# Fitting a helical minibinder to a TERMINAL FLOWER 1-like protein

A phenylalanine in a surface loop marks this site on a TERMINAL FLOWER 1-like protein from seed plants, in a patch shared with a methionine and several arginines. The binder is a 74-residue helical miniprotein. Nothing here was assayed: the structures and all effects on binding are a model's predictions.

Target sequence: MSSEPLVVGRVIGDVLDSFTRSIKMIITYNNKKVFNGHELYPSTVTVKPRVEIQGGDMRSFFTLVMTDPDVPGPSDPYLREHLHWLVTDIPGTTDATFGREVVNYEIPQPNIGIHRFVFVLFKQTHRQSVNPPSSRDHFNTRNFAAVNDLGLPVAAVYFNAQRETAARRR

Starting binder: MSKKEKKKEKEEKENKEIFEHFLEIFKQQKEQGTLTEEIIEKAIKYFEALAKEFPEFLKKYKKTFYKFIKELRQ

Computed backbone of the complex, before any changes:
């Protein structure tokens, strides 16, 4: 696809400003790789995913943010954004398990409509401590990046999810 | 101080920061009960790769790293 999936999905706009992808971030739930704009069942994302960083200098540190901009629902997202996961100081060429988990992974549980679950990766200028926010709601990814001098994203990936239907749960 | 000496000093600082980061993270994971053999093996691969790229600096930390790994596995 020649079009930018993050623009089509309005992740650029609702969560992020335009940026140039410079790092490959690979997100895997139970051996299933996440692709932009694809839908996953909530039951497949109950355990935090593997998040691999490909590229960048081995001694660089990265910050990973996972948010839902569609809270409580996409039609009127007055709690935008809900912070699901925050990991800092991830060394380049490694994965999120080597970072500092500042905000624990919270299982996606969308109730109203189709939600986007956005992973954003930032390159840090130095090793840094980040205080957890006082609330997961009303999180602002742009503001978080600005106050922590993280610059523009170096990668982003998202998936869609909605309430798992009763027919699928049988 | 020459440009070559400033670059070497920066590189050594960055290597020291990475080493200290891994010590800190593993200490936390052991205390929390989340440290696994799979995580340790991945870290060993990372440090072996780092040692190949920066051999003189990491000779200083390689022995300490493996001593630390041995303590984590006890």
């Amino acid at each position: 696809m020649s079009s930018e999936p993050l623009v089509v999905g309005r992740v650029i706009g609702d969560v992020l400003d335009s940026f140039t992808r410079s790092i490959k971030m690979i997100i895997t739930y139970n051996n299933k790789k996440v692709f932009n704009g694809h839908e996953l069942y909530p039951s497949t994302v109950t355990v935090k995913p593997r998040v691999e960083i490909q590229g960048g200098d081995m001694r660089s540190f990265f910050t990973l943010v996972m948010t839902d901009p569609d809270v409580p629902g996409p039609s009127d997202p007055y709690l935008r954004e809900h912070l699901h996961w925050l990991v800092t100081d991830i060394p380049g060429t490694t994965d999120a398990t080597f970072g500092r988990e500042v905000v624990n992974y919270e299982i996606p549980q969308p109730n109203i409509g189709i939600h986007r679950f956005v992973f954003v990766l930032f390159k840090q200028t130095h090793r840094q401590s980040v205080n957890p926010p006082s609330s997961r709601d009303h999180f602002n990814t742009r503001n978080f990046a600005a106050v922590n001098d993280l610059g523009l994203p170096v990668a982003a990936v998202y998936f869609n999810a909605q309430r798992e239907t009763a027919a699928r749960r049988r | 101080m020459s440009k070559k000496e400033k670059k070497k000093e920066k590189e050594e600082k960055e290597n020291k920061e990475i080493f200290e980061h891994f010590l800190e993270i593993f200490k936390q994971q052991k205390e929390q009960g989340t440290l696994t053999e799979e995580i340790i093996e991945k870290a060993i691969k990372y440090f072996e790769a780092l040692a190949k790229e920066f051999p003189e600096f990491l000779k200083k930390y390689k022995k300490t790293f493996y001593k630390f790994i041995k303590e984590l596995r006890q």

The target presents that phenylalanine, F98, along with M58, F61 and P91 as nonpolar surfaces. Its charged residues include R50 and R100 on strands and D57, R59, D95 and R127 in loops. Every change below is made in the binder, and each candidate is compared with the current lead, initially the starting sequence.

## Helices 1 and 2 across the site

Following I18→L/Y46→F/T64→E, predicted binding is reduced. On helix 2, F46 still lies against the target's M58 and T94, but lacks the hydroxyl that hydrogen-bonded to the M58 backbone, a plausible cost. L18 on helix 1 adds contact with target P91, while position 64 on helix 3 stays clear of the interface.

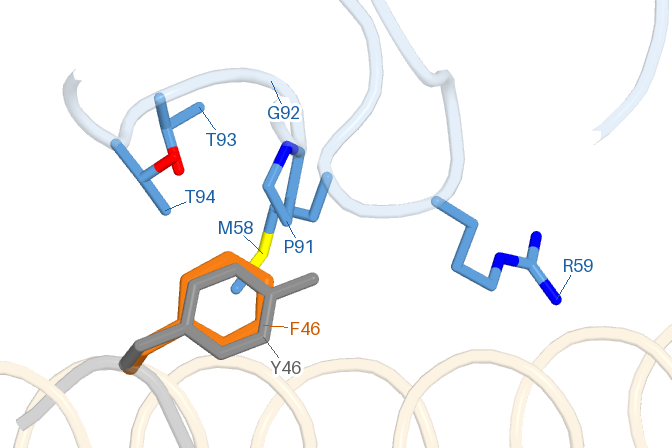
Y46→F beside target M58 and T94, with the old side chain in gray, the new one in orange and target residues in blue. The close-ups each come from a single predicted structure, whose polar contacts are dashed; the description keeps to bonds found in a majority of the models.

The model classes E24→W/A49→F/L50→Y as strongly affinity-reducing. F49 gains contact with target M58, but Y50 loses the leucine's contact with target R59. Tryptophan at 24 rests against the target's R100 without replacing the glutamate's salt bridges to R100 and R127.

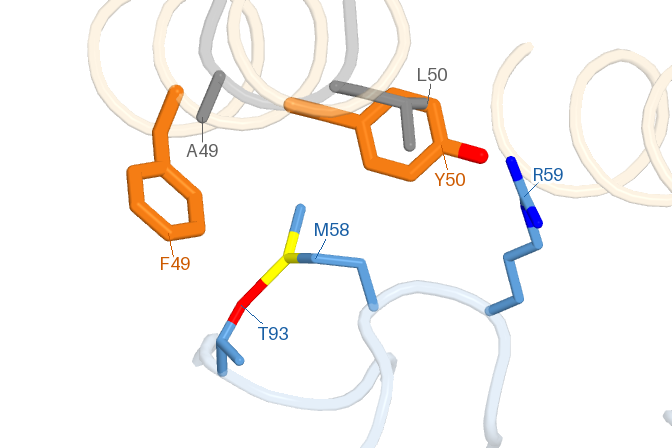
L50→Y and A49→F near target M58, R59 and T93.

The predicted affinity of I25→A/K42→R/L50→S, set against the current lead, comes out behind. R42 keeps the salt bridge to target D95 and adds a hydrogen bond to T97. However, A25 trades target R100 for F98, and S50 only grazes M58, so lost nonpolar bulk may outweigh the new bond.

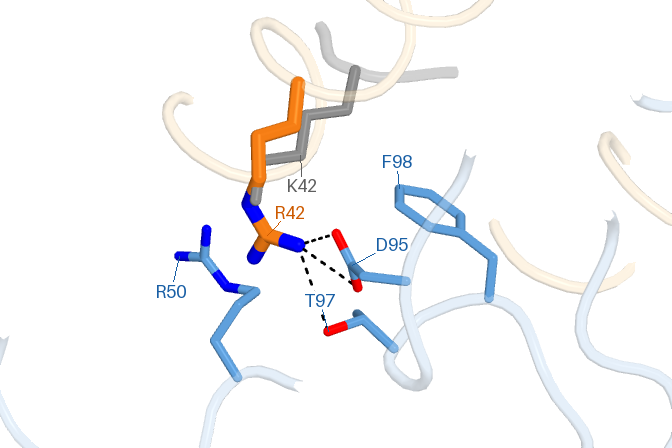
K42→R among target R50, D95, T97 and F98.

In the modelled complex, E11→D/E20→R/L50→W is strongly affinity-reducing. D11 retains the salt bridge to target R59 but loses a backbone hydrogen bond, and R20 makes no lasting contact. W50 touches target M58 but not R59, whose hydrogen bond from the binder's N15 also disappears.

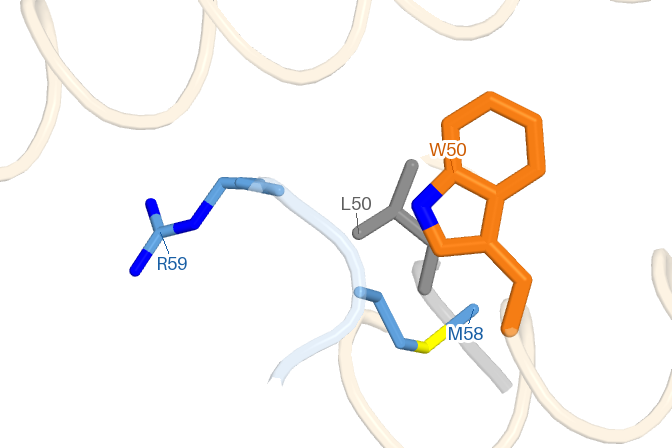
L50→W beside target M58 and R59.

## The surroundings of target R59 and M58

For N15→Y/I25→N/F54→R, the prediction is a large loss of affinity. Y15 replaces a hydrogen bond to target R59 with simple packing, and R54, in a binder loop, brings a positive charge close to that same arginine, probably repelling it. N25 gives up target R100 for a hydrogen bond to the F98 backbone.

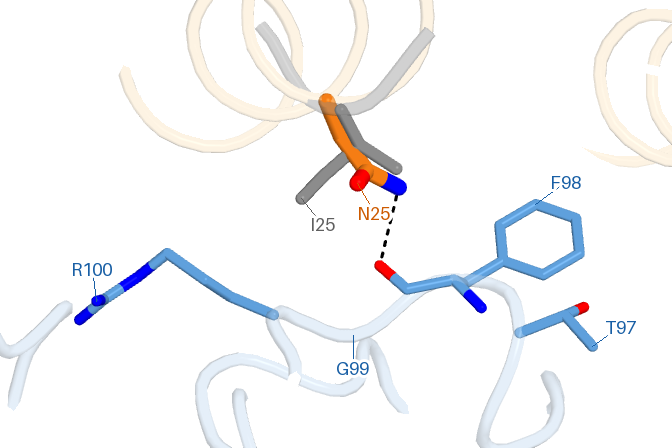
I25→N near target T97, F98, G99 and R100.

After E14→Y/N15→Y/L50→I, predicted binding falls sharply. Both tyrosines lean against target R59, but the salt bridge from E14 and the hydrogen bond from N15 are gone, and I50 reaches only target M58. Aromatic contact seems a poor substitute for polar pairing with this arginine.

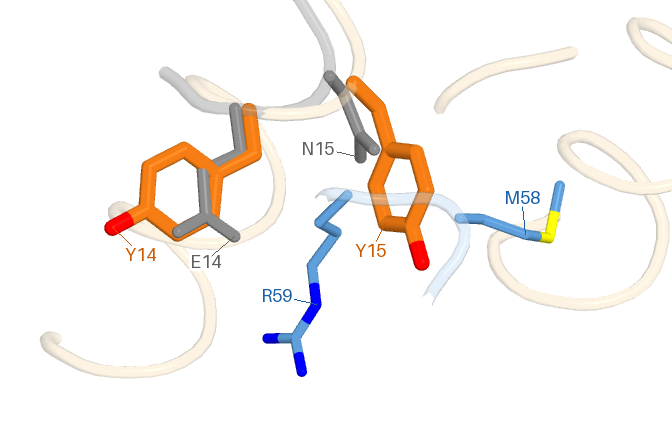
E14→Y and N15→Y beside target M58 and R59.

The model rates I18→L/F26→L/T64→E as about affinity-neutral. L18 again reaches target P91, L26 largely withdraws from F98, and E64 stays away from the target. The first candidate shared the changes at 18 and 64, so suspicion for its predicted loss falls on Y46→F.

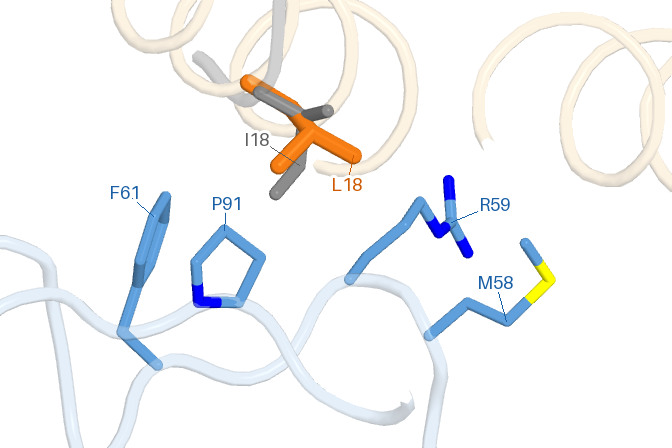
I18→L among target M58, R59, F61 and P91.

The computed affinity of E20→K/Y46→L/A49→E comes out far behind the current lead. L46 preserves packing with target M58 and T94 and adds F98, yet cannot make the tyrosine's hydrogen bond. K20 and E49 find no steady partners, and the binder's E11 loses its hold on target R59.

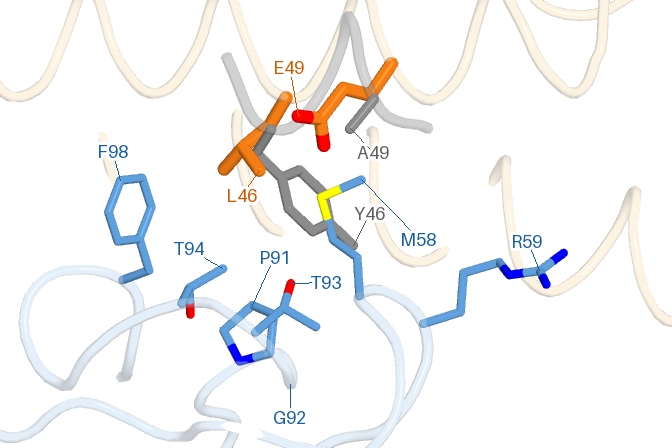
Y46→L and A49→E near target M58, T94 and F98.

## The target loop from P91 to F98

Within the complex, N15→G/F26→P/A43→R is predicted to be strongly affinity-reducing. R43 lies against target F98 and bonds to the T97 backbone, but G15 and P26 lose their contacts with R59 and F98, respectively. Glycine and proline both tend to destabilize helices, so helix 1 itself may suffer.

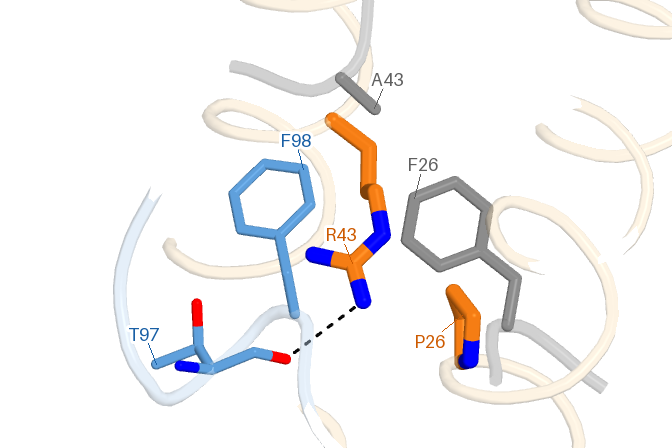
A43→R and F26→P beside target T97 and F98.

E11→Y/I18→V/Y46→R brings a large predicted loss of affinity. R46 keeps the hydrogen bond to the target's M58 backbone and adds bonds to G92 and T93. Meanwhile, Y11 forfeits the salt bridge to target R59, and the smaller V18 loses F61. Extra hydrogen bonds alone do not ensure a better design.

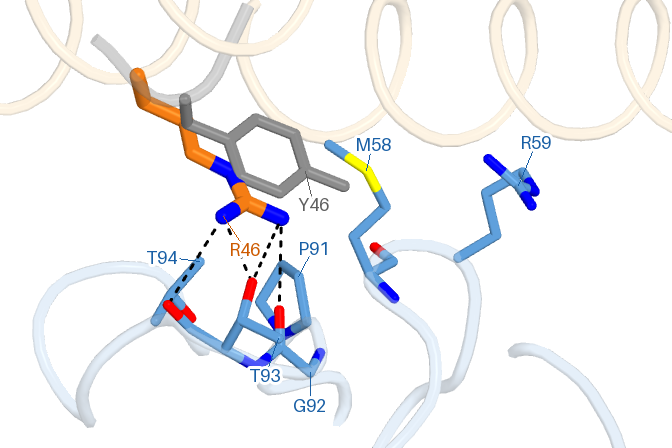
Y46→R among target M58, G92, T93 and T94.

Following K42→R/L50→A/F54→Y, predicted binding is enhanced, and this candidate becomes the current lead. R42 holds target D95 and F98 and bonds to T97. It also approaches the like-charged target R50, but a new salt bridge from the binder's E38 to R50 may compensate.

The hydroxyl of Y54 bonds to target D57, and A50 still touches M58, which the binder's I18 and F22 now also reach. K42→R appeared earlier in a candidate predicted to bind less well, so the credit belongs to the combination.

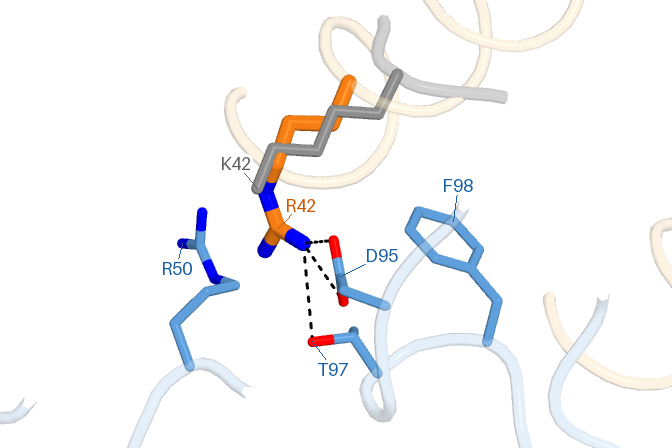
K42→R with target R50, D95, T97 and F98.

The model classes E11→I/I25→V/E38→D as roughly affinity-neutral, and it is not carried forward. Position 11 only brushes target R59, before and after. V25 keeps the contact with target F98 and D38 the salt bridge to R50, so both positions appear to tolerate a shorter side chain of the same kind.

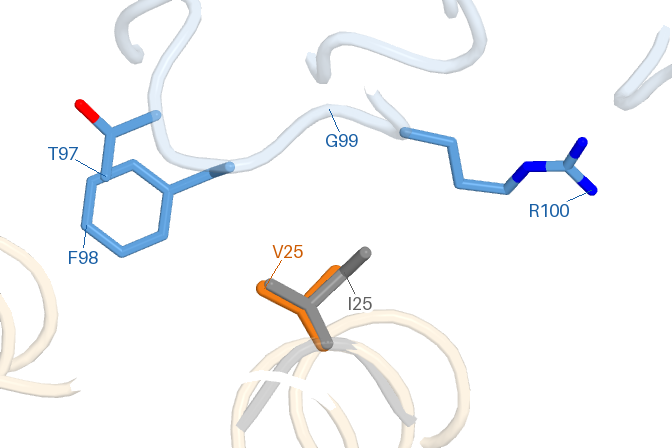
I25→V near target T97, F98, G99 and R100.

## Helix 1 against target F61 and F98

Set against the current lead, the predicted affinity of N15→Y/H21→V/I25→V comes out far behind. V21 still touches target F61, P91 and R127, but loses the histidine's hydrogen bonds to the D89 and F98 backbones. Y15 again gives up the bond to target R59. Since V25 was just tolerated, these polar losses are the likelier causes.

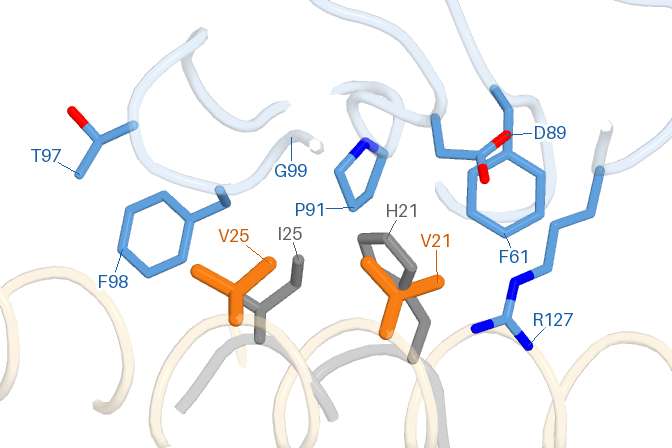
H21→V and I25→V among target F61, D89, P91, F98 and R127.

In complex with the target, E17→I/I18→L/F26→L is predicted to be affinity-enhancing, and it becomes the current lead. I17 meets target F61 and R127 as the glutamate did, but with a nonpolar surface that should suit the aromatic ring. L18 keeps target M58, R59 and P91 while releasing F61, and L26 only skims F98. The two leucines were part of an earlier neutral candidate, which points to I17, although the background has since changed.

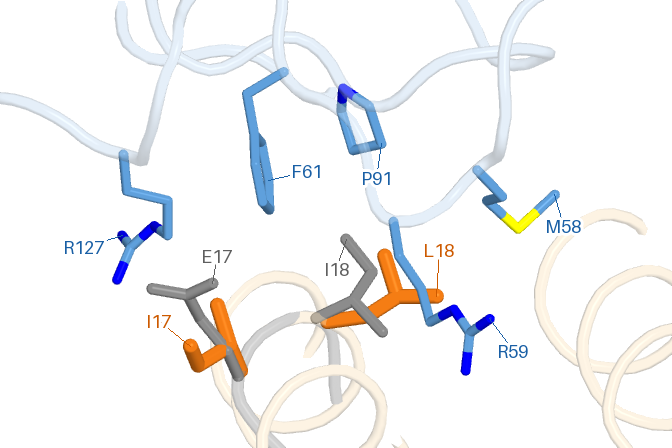
I18→L and E17→I beside target M58, R59, F61, P91 and R127.

For F22→Q/L26→Y/A43→L, the predicted outcome is a large loss of affinity, and the model cannot place the binder reliably. New contacts therefore cannot be read. In the current lead, F22 spans target M58, T94 and F98, and A43 sits against F98, so a polar residue at 22 or crowding nearby could be responsible.

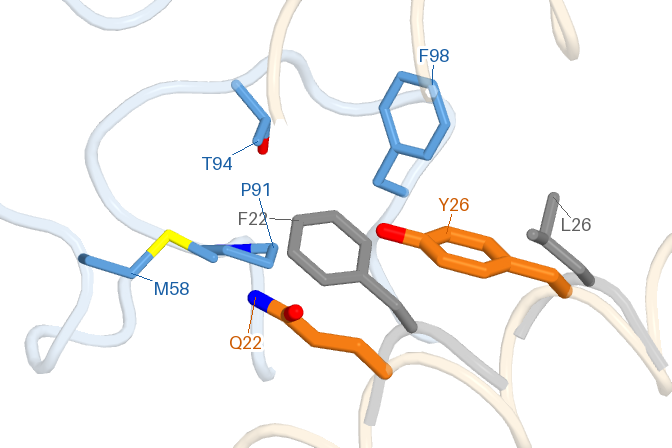
F22→Q and L26→Y with target M58, P91, T94 and F98.

## The charged rim

With E11→D/E14→Q/R42→W, predicted binding is reduced. D11 remains paired with target R59, whereas Q14 exchanges a salt bridge to it for a hydrogen bond. W42 covers target R50, T97 and F98 but loses the arginine's bonds to D95 and T97, and the binder's E38 parts from R50. Added bulk apparently does not repay the lost charge pairs.

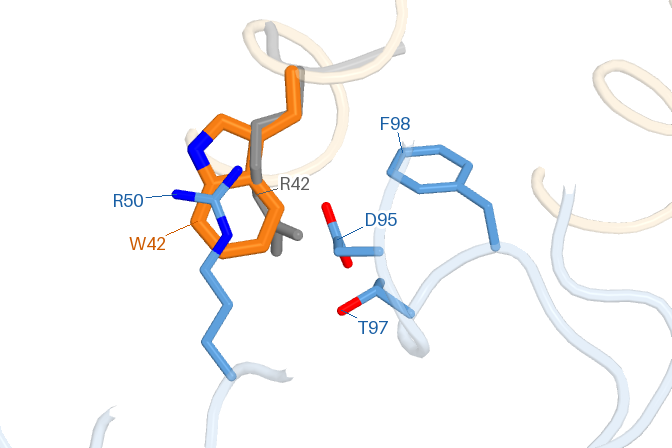
R42→W among target R50, D95, T97 and F98.

The model rates N15→L/E24→D/A49→I as about affinity-neutral, so the current lead stays. L15 rests against target R59 without a hydrogen bond, D24 loses the salt bridges to R100 and R127, and I49 gains contact with M58. New packing may offset the polar losses, but neither N15 nor E24 appears indispensable.

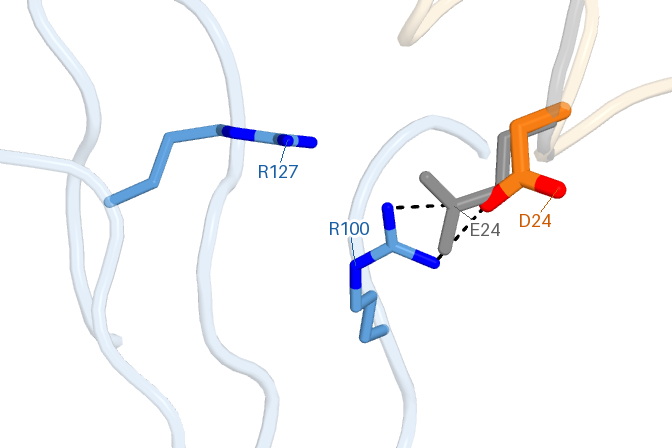
E24→D beside target R100 and R127.

The computed affinity of E14→D/R42→V/A43→K comes out far behind the current lead, and the binder shifts on the target. D14 no longer forms the salt bridge to target R59, and V42 loses steady contact with R50, D95, T97 and F98. K43 still touches target F98, but placing a long, charged side chain there may contribute to the shift.

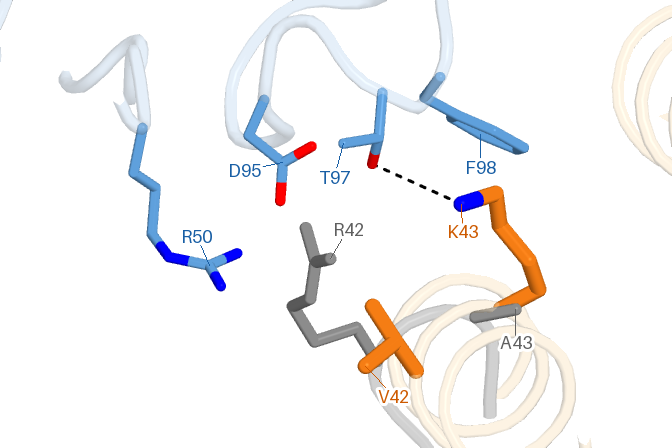
R42→V and A43→K near target R50, D95, T97 and F98.

## What this target wants

The best design carries K42→R/L50→A/F54→Y together with E17→I/I18→L/F26→L. It is predicted to bind far better than the start, and its interface is modelled with confidence.

Final binder: MSKKEKKKEKEEKENKILFEHFLEILKQQKEQGTLTEEIIERAIKYFEAAAKEYPEFLKKYKKTFYKFIKELRQ

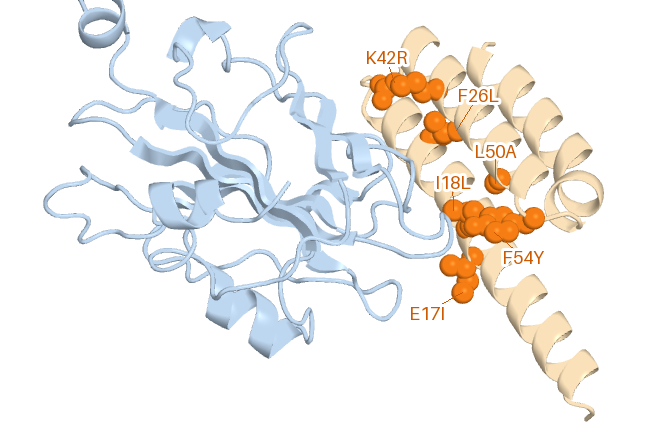
The whole final complex, with the target in pale blue, the binder in pale orange and side chains that differ from the start as orange spheres.

Because changes came in groups, preferences at single positions are inferences. The predictions favor a nonpolar center: I17 against target F61, L18 against M58 and P91, and F22, isoleucine or valine at 25, I39 and a small A43 around F98. Alanine suffices at binder position 50.

Around this center, they favor side chains that both pack and form hydrogen bonds. H21 engages the target's D89 and F98 backbones, Y46 now bonds to D95, and Y54 bonds to D57 and the M58 backbone. At the rim, they favor E14 opposite target R59, R42 opposite D95 and T97, and an acid at 38 opposite R50. Binder positions 11 and 24 seem more forgiving.

The predictions disfavor tyrosine at 15, large aromatics at 50, a positive charge at 54 beside target R59, and glycine or proline within helix 1. They also argue against enlarging A43, making position 22 polar, or removing the polar groups of E14, H21, R42 and Y46.